Student: How does a nanobody grip an exposed strand where charged side chains alternate with aromatic ones? That is the problem at this site on the DUF4825 domain-containing protein from Rossellomorea.

The target sequence is: MKKMKRFALPLLLLLFAAGCSSYQDSEAKNVETLEYADLSGLEQTSLGDNSAVINTVTKLAGGEIPHKIEISSDVLQIKYDLAAYNEKNEKGSEYWYKPDKEQRNAALNSAILFTLVNNLNTVKISFIGETTKEYEFRREELANKLNTSFKSLDEKTYKKYKDAFAEN

The starting nanobody is: QVQLQESGGGLVQSGGSLRLSCAASRNNFRFYEMGWYRQAPGNQRELVASITKKDKTKYVDSVKGRFTISRDIAENTVYLQMNSLNPEDTAVYYCKGTEKDDFVREIYWGKGTQVTVSS

Co-folded model of the target and the binder:
Amino acid sequence: MKKMKRFALPLLLLLFAAGCSSYQDSEAKNVETLEYADLSGLEQTSLGDNSAVINTVTKLAGGEIPHKIEISSDVLQIKYDLAAYNEKNEKGSEYWYKPDKEQRNAALNSAILFTLVNNLNTVKISFIGETTKEYEFRREELANKLNTSFKSLDEKTYKKYKDAFAEN
Amino acid sequence: QVQLQESGGGLVQSGGSLRLSCAASRNNFRFYEMGWYRQAPGNQRELVASITKKDKTKYVDSVKGRFTISRDIAENTVYLQMNSLNPEDTAVYYCKGTEKDDFVREIYWGKGTQVTVSS
């Protein structure tokens, strides 16, 4: 009783001080900071439902970066405007380019998209700056890499994707 | 990261020739495929010619017999020899390099070089 009352306030202050040093910088999620909870509310959809596909893309890694989507047949293309983003965020290049993180962000996003979007067989992700870099993922090739069928997104399958791409 | 640099564009009279070059800032013989694309104002970017690691080539029909793609592995450079040019060949020409892994294709684009063919 008496000892807990004496230390309760200092301990709470220490916990708040540690919590107050908490992360408050990154505007965009990346392969290392995107958590399963950030994807809550996303439902399976089809490639023909433009608004649902846009909503899904906006919640993925880099969803806060200005982007456009284009859908053709069984192909989804996502174009990120990194030049515009980097003008407003000095750390944008470190966040997305350090080292091979750009590819890993694109791979994680593609795995989630193949899982949630029916009739999707190719994801193209373009990063538009002074020059353009593009990544292309094919459903079968990425499925083989991850040893998955992209059946459903849950905490177990998301962890599998993240473990494959978030490691340094 | 790999950067592609085009050169050899410019203004040329109809019937003339140009030779475009594309060099990578690093070793570009790792590319599964390299190629040239072009984009005229108001049009989509279109394939002009491509060449694989095994020297298989492709050309758009409108340039067959006039354009030749080649590469020099030792110089890490891809070339587009453009002969019998006409005004319809006027466009920005882009170099493209593709690396392929078992689960991803990484595609690199140059900034482009202007080719203008006057009548």

Tutor: Every structure and binding outcome here is computed, not measured. The binder's CDR3 loop lies along that strand, with backbone hydrogen bonds from R105 to target E136 and from I107 to target E134. Binder F103 rests against target F137, L142, K145 and F165.

Student: What does F103->Q + R105->Y + E106->M do?

Tutor: Predicted affinity decreases sharply. The mutations remove the F103 ring and the charges that pair R105 with target E141 and E106 with target K133. The new design cannot be placed reliably on the target, and no single mutation can be blamed.

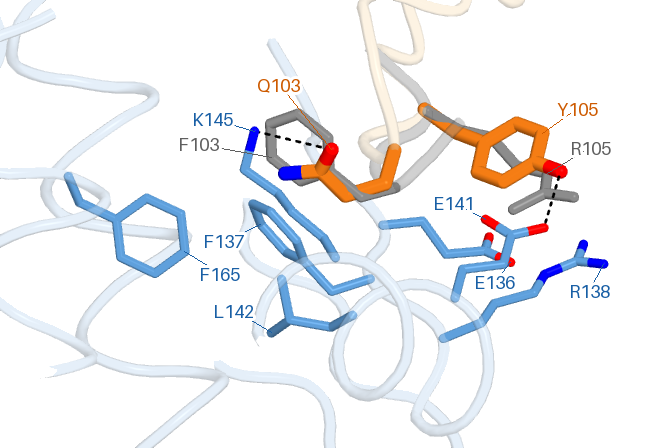
F103->Q and R105->Y near target F137, E141 and L142, with old side chains gray, new ones orange and target residues blue. Here and below, any dashes link polar atoms that lie close in one sampled model; the text follows the consensus of the predictions, so the two can differ.

Student: Back on the starting design, what about V104->P?

Tutor: It is expected to be a much weaker binder. Proline touches target Q103, Y135 and F137 just as valine does, and binder R105 even gains a salt bridge to target E136. The contacts don't explain the drop.

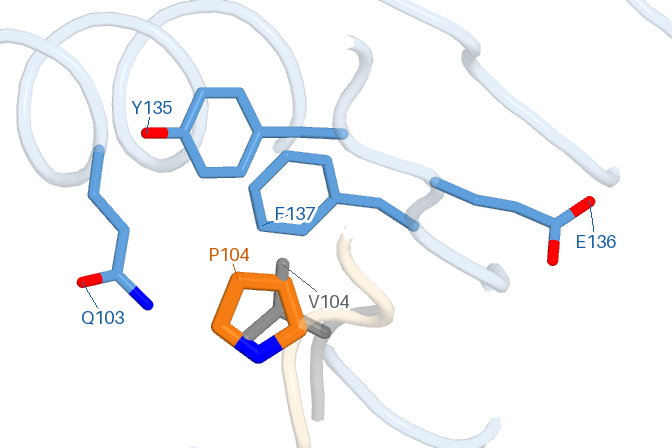
V104->P beside target Q103, Y135 and F137.

Student: And I107->Y?

Tutor: The modelled interface improves, making this the best design so far. Tyrosine keeps isoleucine's backbone bond and contact with target E134, and also reaches target E136, lying against it and forming a hydrogen bond. A longer side chain with a polar tip probably suits these glutamates. Binder Y108 also gains a hydrogen bond to target K133.

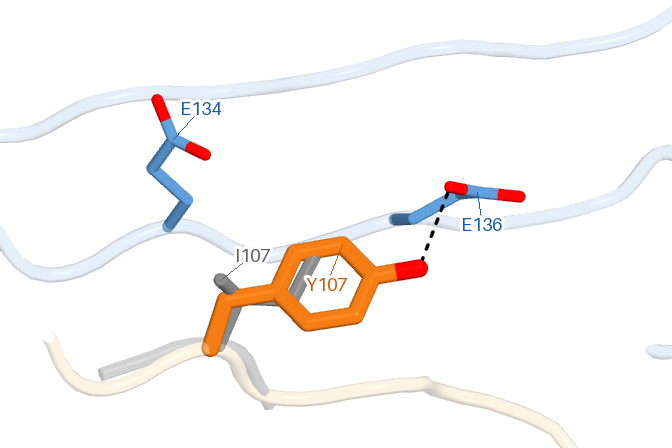
I107->Y with target E134 and E136.

Student: From there, what comes of V104->A + R105->M + Y107->V?

Tutor: That design underperforms badly in silico. Alanine offers less surface than the valine that meets target Y135 and F137, methionine has no charge for target E141, and valine lacks the hydroxyl that tyrosine offers target E136. Any of these could matter, but the binding geometry is too uncertain to show new contacts.

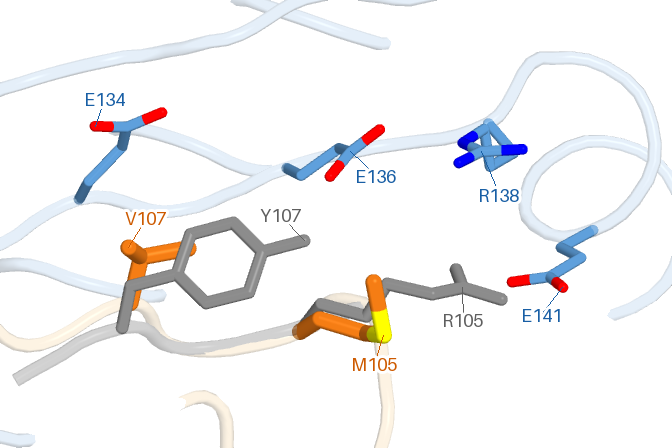
R105->M and Y107->V near target E134, E136, R138 and E141.

Student: What if V104->P is added to the design carrying Y107?

Tutor: Here it is predicted to strengthen binding, and it is kept. Valine touches target Y135 and F137, whereas proline touches target Q103 and F137. In the binder's framework, L4 gains contact and a backbone hydrogen bond with target T131, K111 loses its contact there, and Q44 bonds to target S72.

Proline restricts the backbone, which may seat the binder differently once Y107 is present. The same mutation has opposite predicted effects in designs that differ only at position 107.

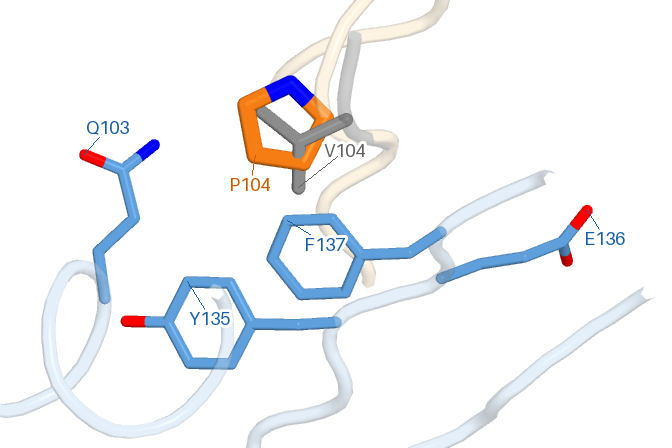
V104->P among target Q103, Y135, E136 and F137.

Student: How does R30->I + Y32->T + D101->S fare?

Tutor: Predicted affinity is about the same, so these mutations are not kept. Binder positions 30 and 32 in CDR1 and 101 in CDR3 make no lasting contact with the target before or after, which fits the outcome.

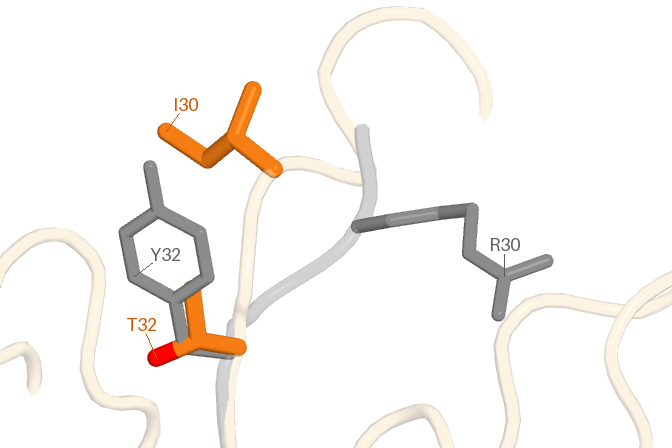
R30->I and Y32->T, with the old binder laid onto the new pose and no target residue near enough to draw.

Student: What about Y32->T + K53->L + E106->I?

Tutor: It outperforms the best design so far in silico, and all three mutations carry forward. Binder E106 has a hydrogen bond to target Q103 and a salt bridge to target K133. Isoleucine gives these up but still lies against target K133 and Y135. Binder E99 and Y108 also lose their polar links to that lysine, and Y107 loses its packing against target E134.

A nonpolar side chain may suit the tyrosine ring and the lysine's carbon stem. Neither position 32 nor 53, in CDR2, has a persistent contact, so E106->I is the likeliest contributor, though it is not isolated.

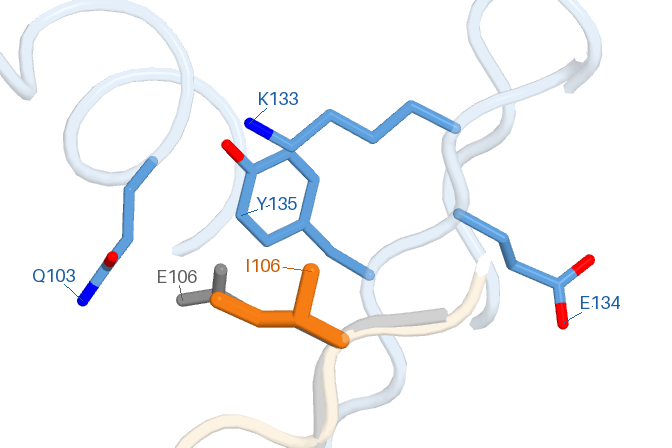
E106->I beside target Q103, K133 and Y135.

Student: What happens with Y107->S?

Tutor: The modelled interface deteriorates. Serine preserves the backbone bond to target E134 but no longer covers target E136. Binder R105 loses its packing against target E136 and R138, and Q44 its bond to target S72. The large side chain may support its neighbor as well as touching the target.

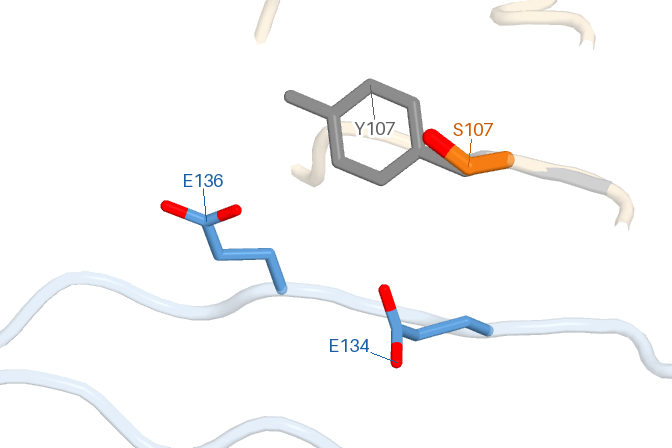
Y107->S next to target E134 and E136.

Student: And Y107->R?

Tutor: Predicted affinity hardly moves, and tyrosine stays. Arginine keeps the backbone bond and lies along target E134 and E136, forming salt bridges with them. It also approaches the positive target K124, and the binder's Q44 bond is lost, which may offset any gain. Taken with serine, this suggests that reach matters more here than charge.

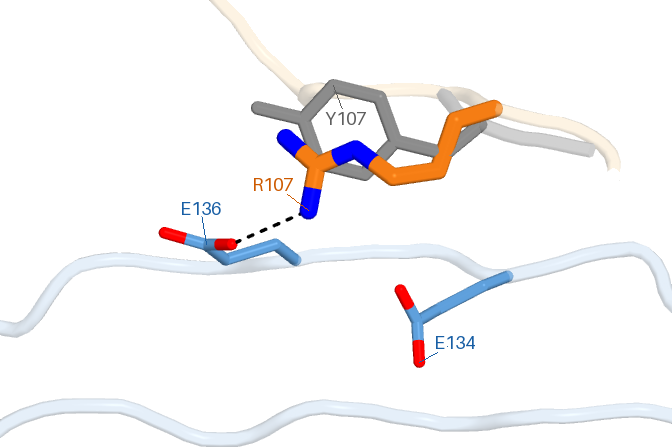
Y107->R with target E134 and E136.

Student: What is the effect of F103->Y + P104->Q + Y108->F?

Tutor: It is predicted to weaken binding greatly. Tyrosine occupies much the same patch as F103, and glutamine keeps proline's contacts while adding a hydrogen bond to target Q103. However, F108 retains only target K133, losing T131, and the framework links from L4 to target T131 and Q44 to target S72 disappear. Losing proline's rigidity or the Y108 hydroxyl could shift the binder, but these effects aren't separated.

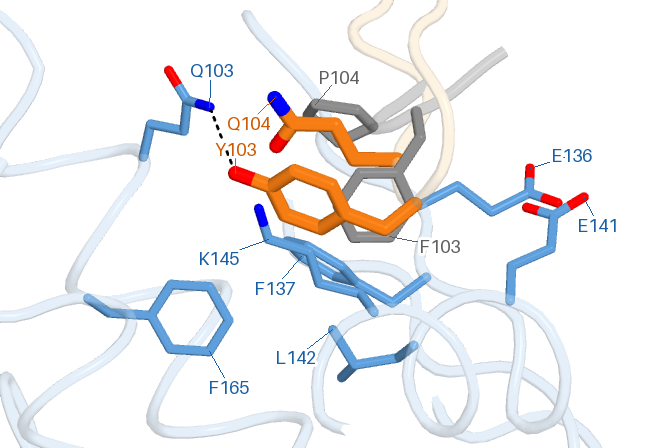
F103->Y and P104->Q near target Q103, F137, L142 and K145.

Student: How about F103->N alone?

Tutor: It performs about equally in silico and is not adopted. The ring's contacts with target F137, E141, L142 and K145 shrink to a graze of E141. Binder Y108 gains a hydrogen bond to target K133, while Q44 loses its own to target S72. The ring seems less important than its contacts suggest.

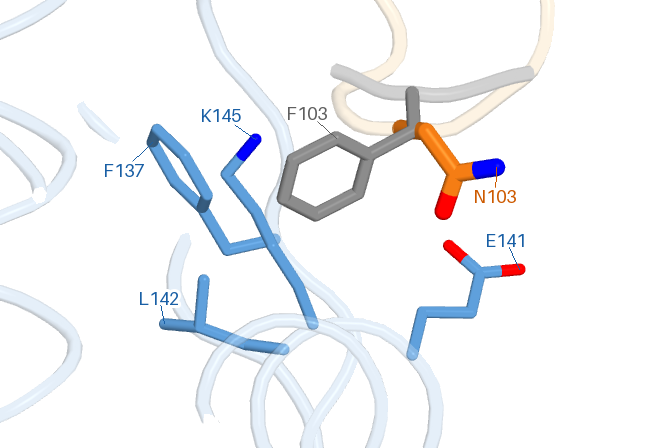
F103->N beside target F137, E141, L142 and K145.

Student: And R105->Y alone?

Tutor: The modelled interface is about as good, and arginine remains. Tyrosine keeps the backbone bond to target E136 and the contact with E136 and R138. It trades the salt bridge to target E141 for hydrogen bonds to E141 and R138, and removes a positive charge from beside R138. These changes plausibly balance.

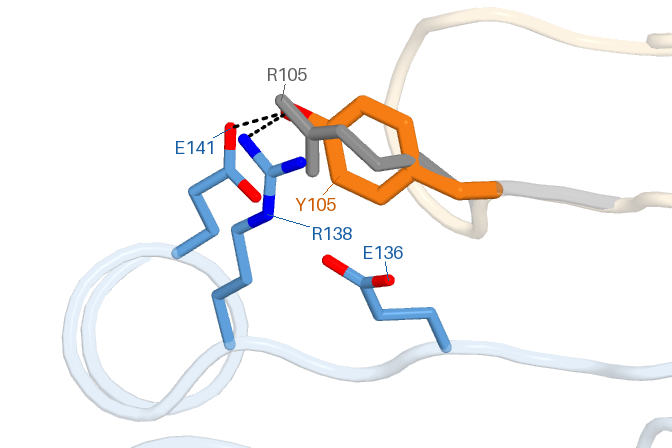
R105->Y with target E136, R138 and E141.

Student: What does Y108->W do?

Tutor: Expected binding is essentially unchanged, so Y108 stays. Either ring rests against target T131 and K133, and the larger one finds no new partner. Binder F103 loses contact with target E141, at no evident cost.

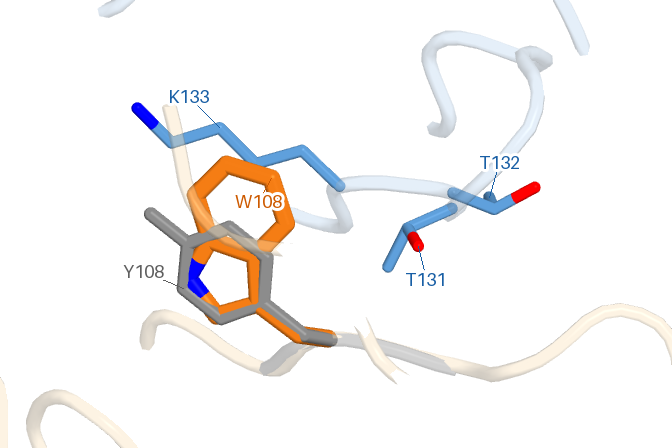
Y108->W near target T131, T132 and K133.

Student: What about R105->N + I106->V + Y107->S?

Tutor: Predicted affinity decreases steeply. The backbone bonds survive, and valine still touches target K133 and Y135. But asparagine loses arginine's side-chain contacts with target E136, R138 and E141, serine loses target E136, and the binder's L4 and Q44 links go. Y107->S is unfavorable alone, and shortening its neighbors seems to compound the loss.

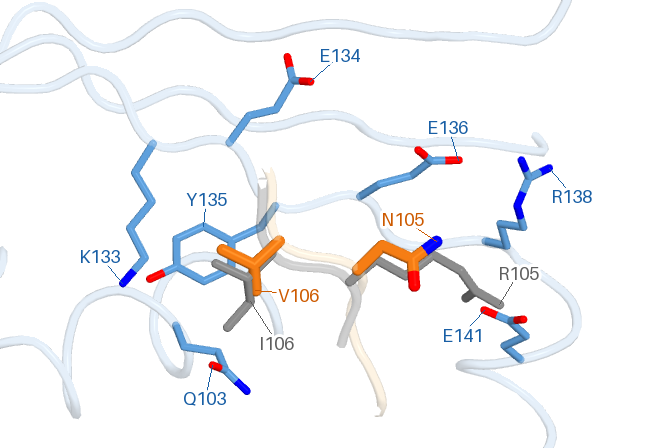
R105->N and I106->V near target K133, Y135, E136, R138 and E141.

Student: And R105->E + I106->V + Y107->F?

Tutor: This is expected to be a weaker binder. V106 and F107 keep their predecessors' contacts. Glutamate holds the backbone bond and makes a salt bridge to target R138 instead of E141, but it loses arginine's packing and sits near the negative target E136. That may be the cost, although the other mutations could contribute.

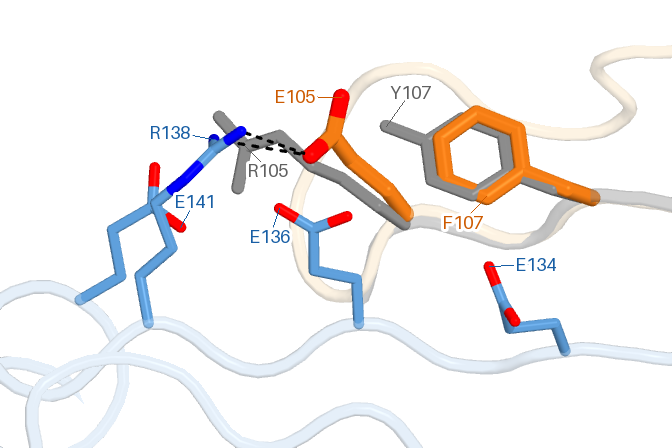
R105->E and Y107->F beside target E134, E136, R138 and E141.

Student: How does D102->N compare?

Tutor: It is level with the best design so far in silico and is not kept. Aspartate and asparagine both only brush target E141, so the charge at this CDR3 position appears to matter little. The bond from binder Q44 to target S72 is lost.

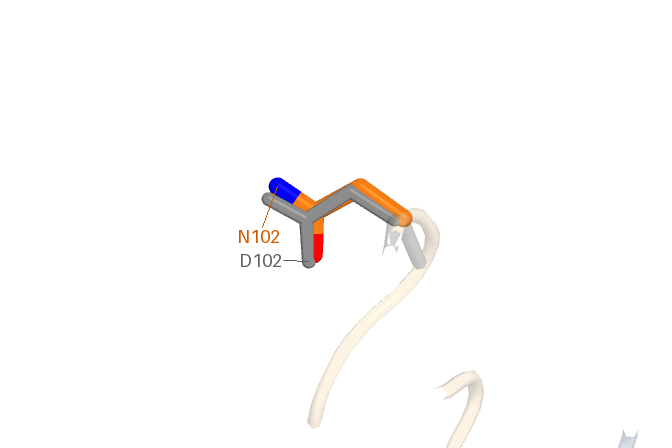
D102->N, with no target residue close enough to draw.

Student: What about F103->Y by itself?

Tutor: Predicted affinity holds steady, and phenylalanine stays. Tyrosine still meets target F137, L142 and K145, though no longer E141. This suggests that the large drop with F103->Y + P104->Q + Y108->F comes from the other mutations or from the combination.

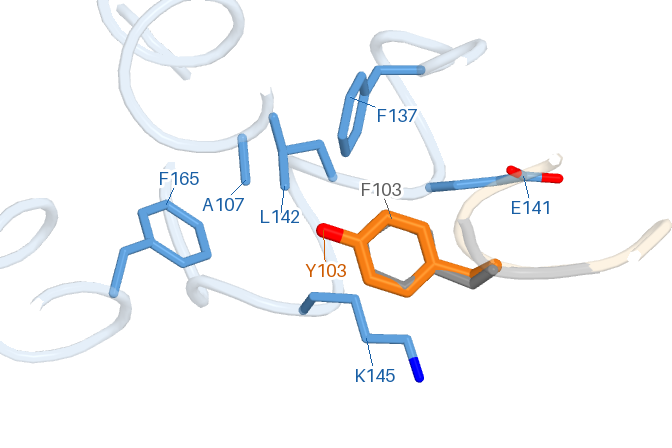
F103->Y among target F137, E141, L142, K145 and F165.

Student: Which design comes out best overall?

Tutor: The one carrying Y32->T + K53->L + V104->P + E106->I + I107->Y. It is expected to be a much stronger binder than the start, and its interface is predicted with confidence.

Its sequence is: QVQLQESGGGLVQSGGSLRLSCAASRNNFRFTEMGWYRQAPGNQRELVASITLKDKTKYVDSVKGRFTISRDIAENTVYLQMNSLNPEDTAVYYCKGTEKDDFPRIYYWGKGTQVTVSS

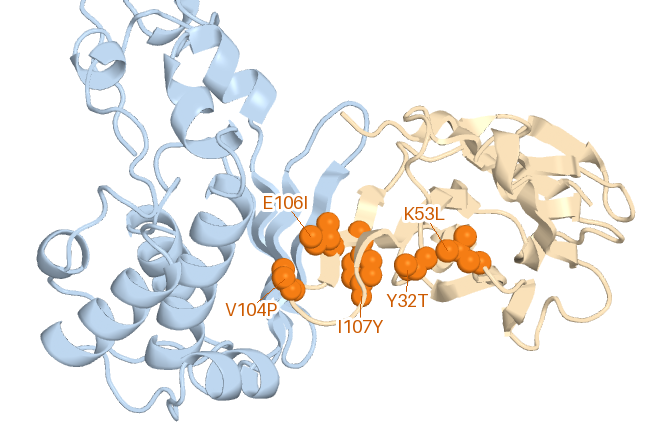
The whole final complex, with the target pale blue, the binder pale orange and side chains that differ from the start as orange spheres.

Student: So what does this target want from a binder?

Tutor: The predictions favor a binder that pairs with the target's strand, through backbone bonds from R105, Y107 and W109 to target E136, E134 and T132 respectively. Framework L4 and K111 extend the interface to target T131 and E130, while the Q44 bond seems dispensable.

On that backbone, they favor large side chains with polar ends, arginine or tyrosine, at binder positions 105 and 107. Isoleucine appears to suit 106, against target K133 and Y135, and tyrosine or tungsten serves at 108. Proline is favored at 104 with Y107 present, but not with I107. Position 103 accepts phenylalanine, tyrosine or asparagine.

They argue against a small residue at 107 and especially against shortening 105 through 107 together. Less certainly, since these come in combinations, they disfavor a negative charge at 105 and replacing P104 and Y108 at once.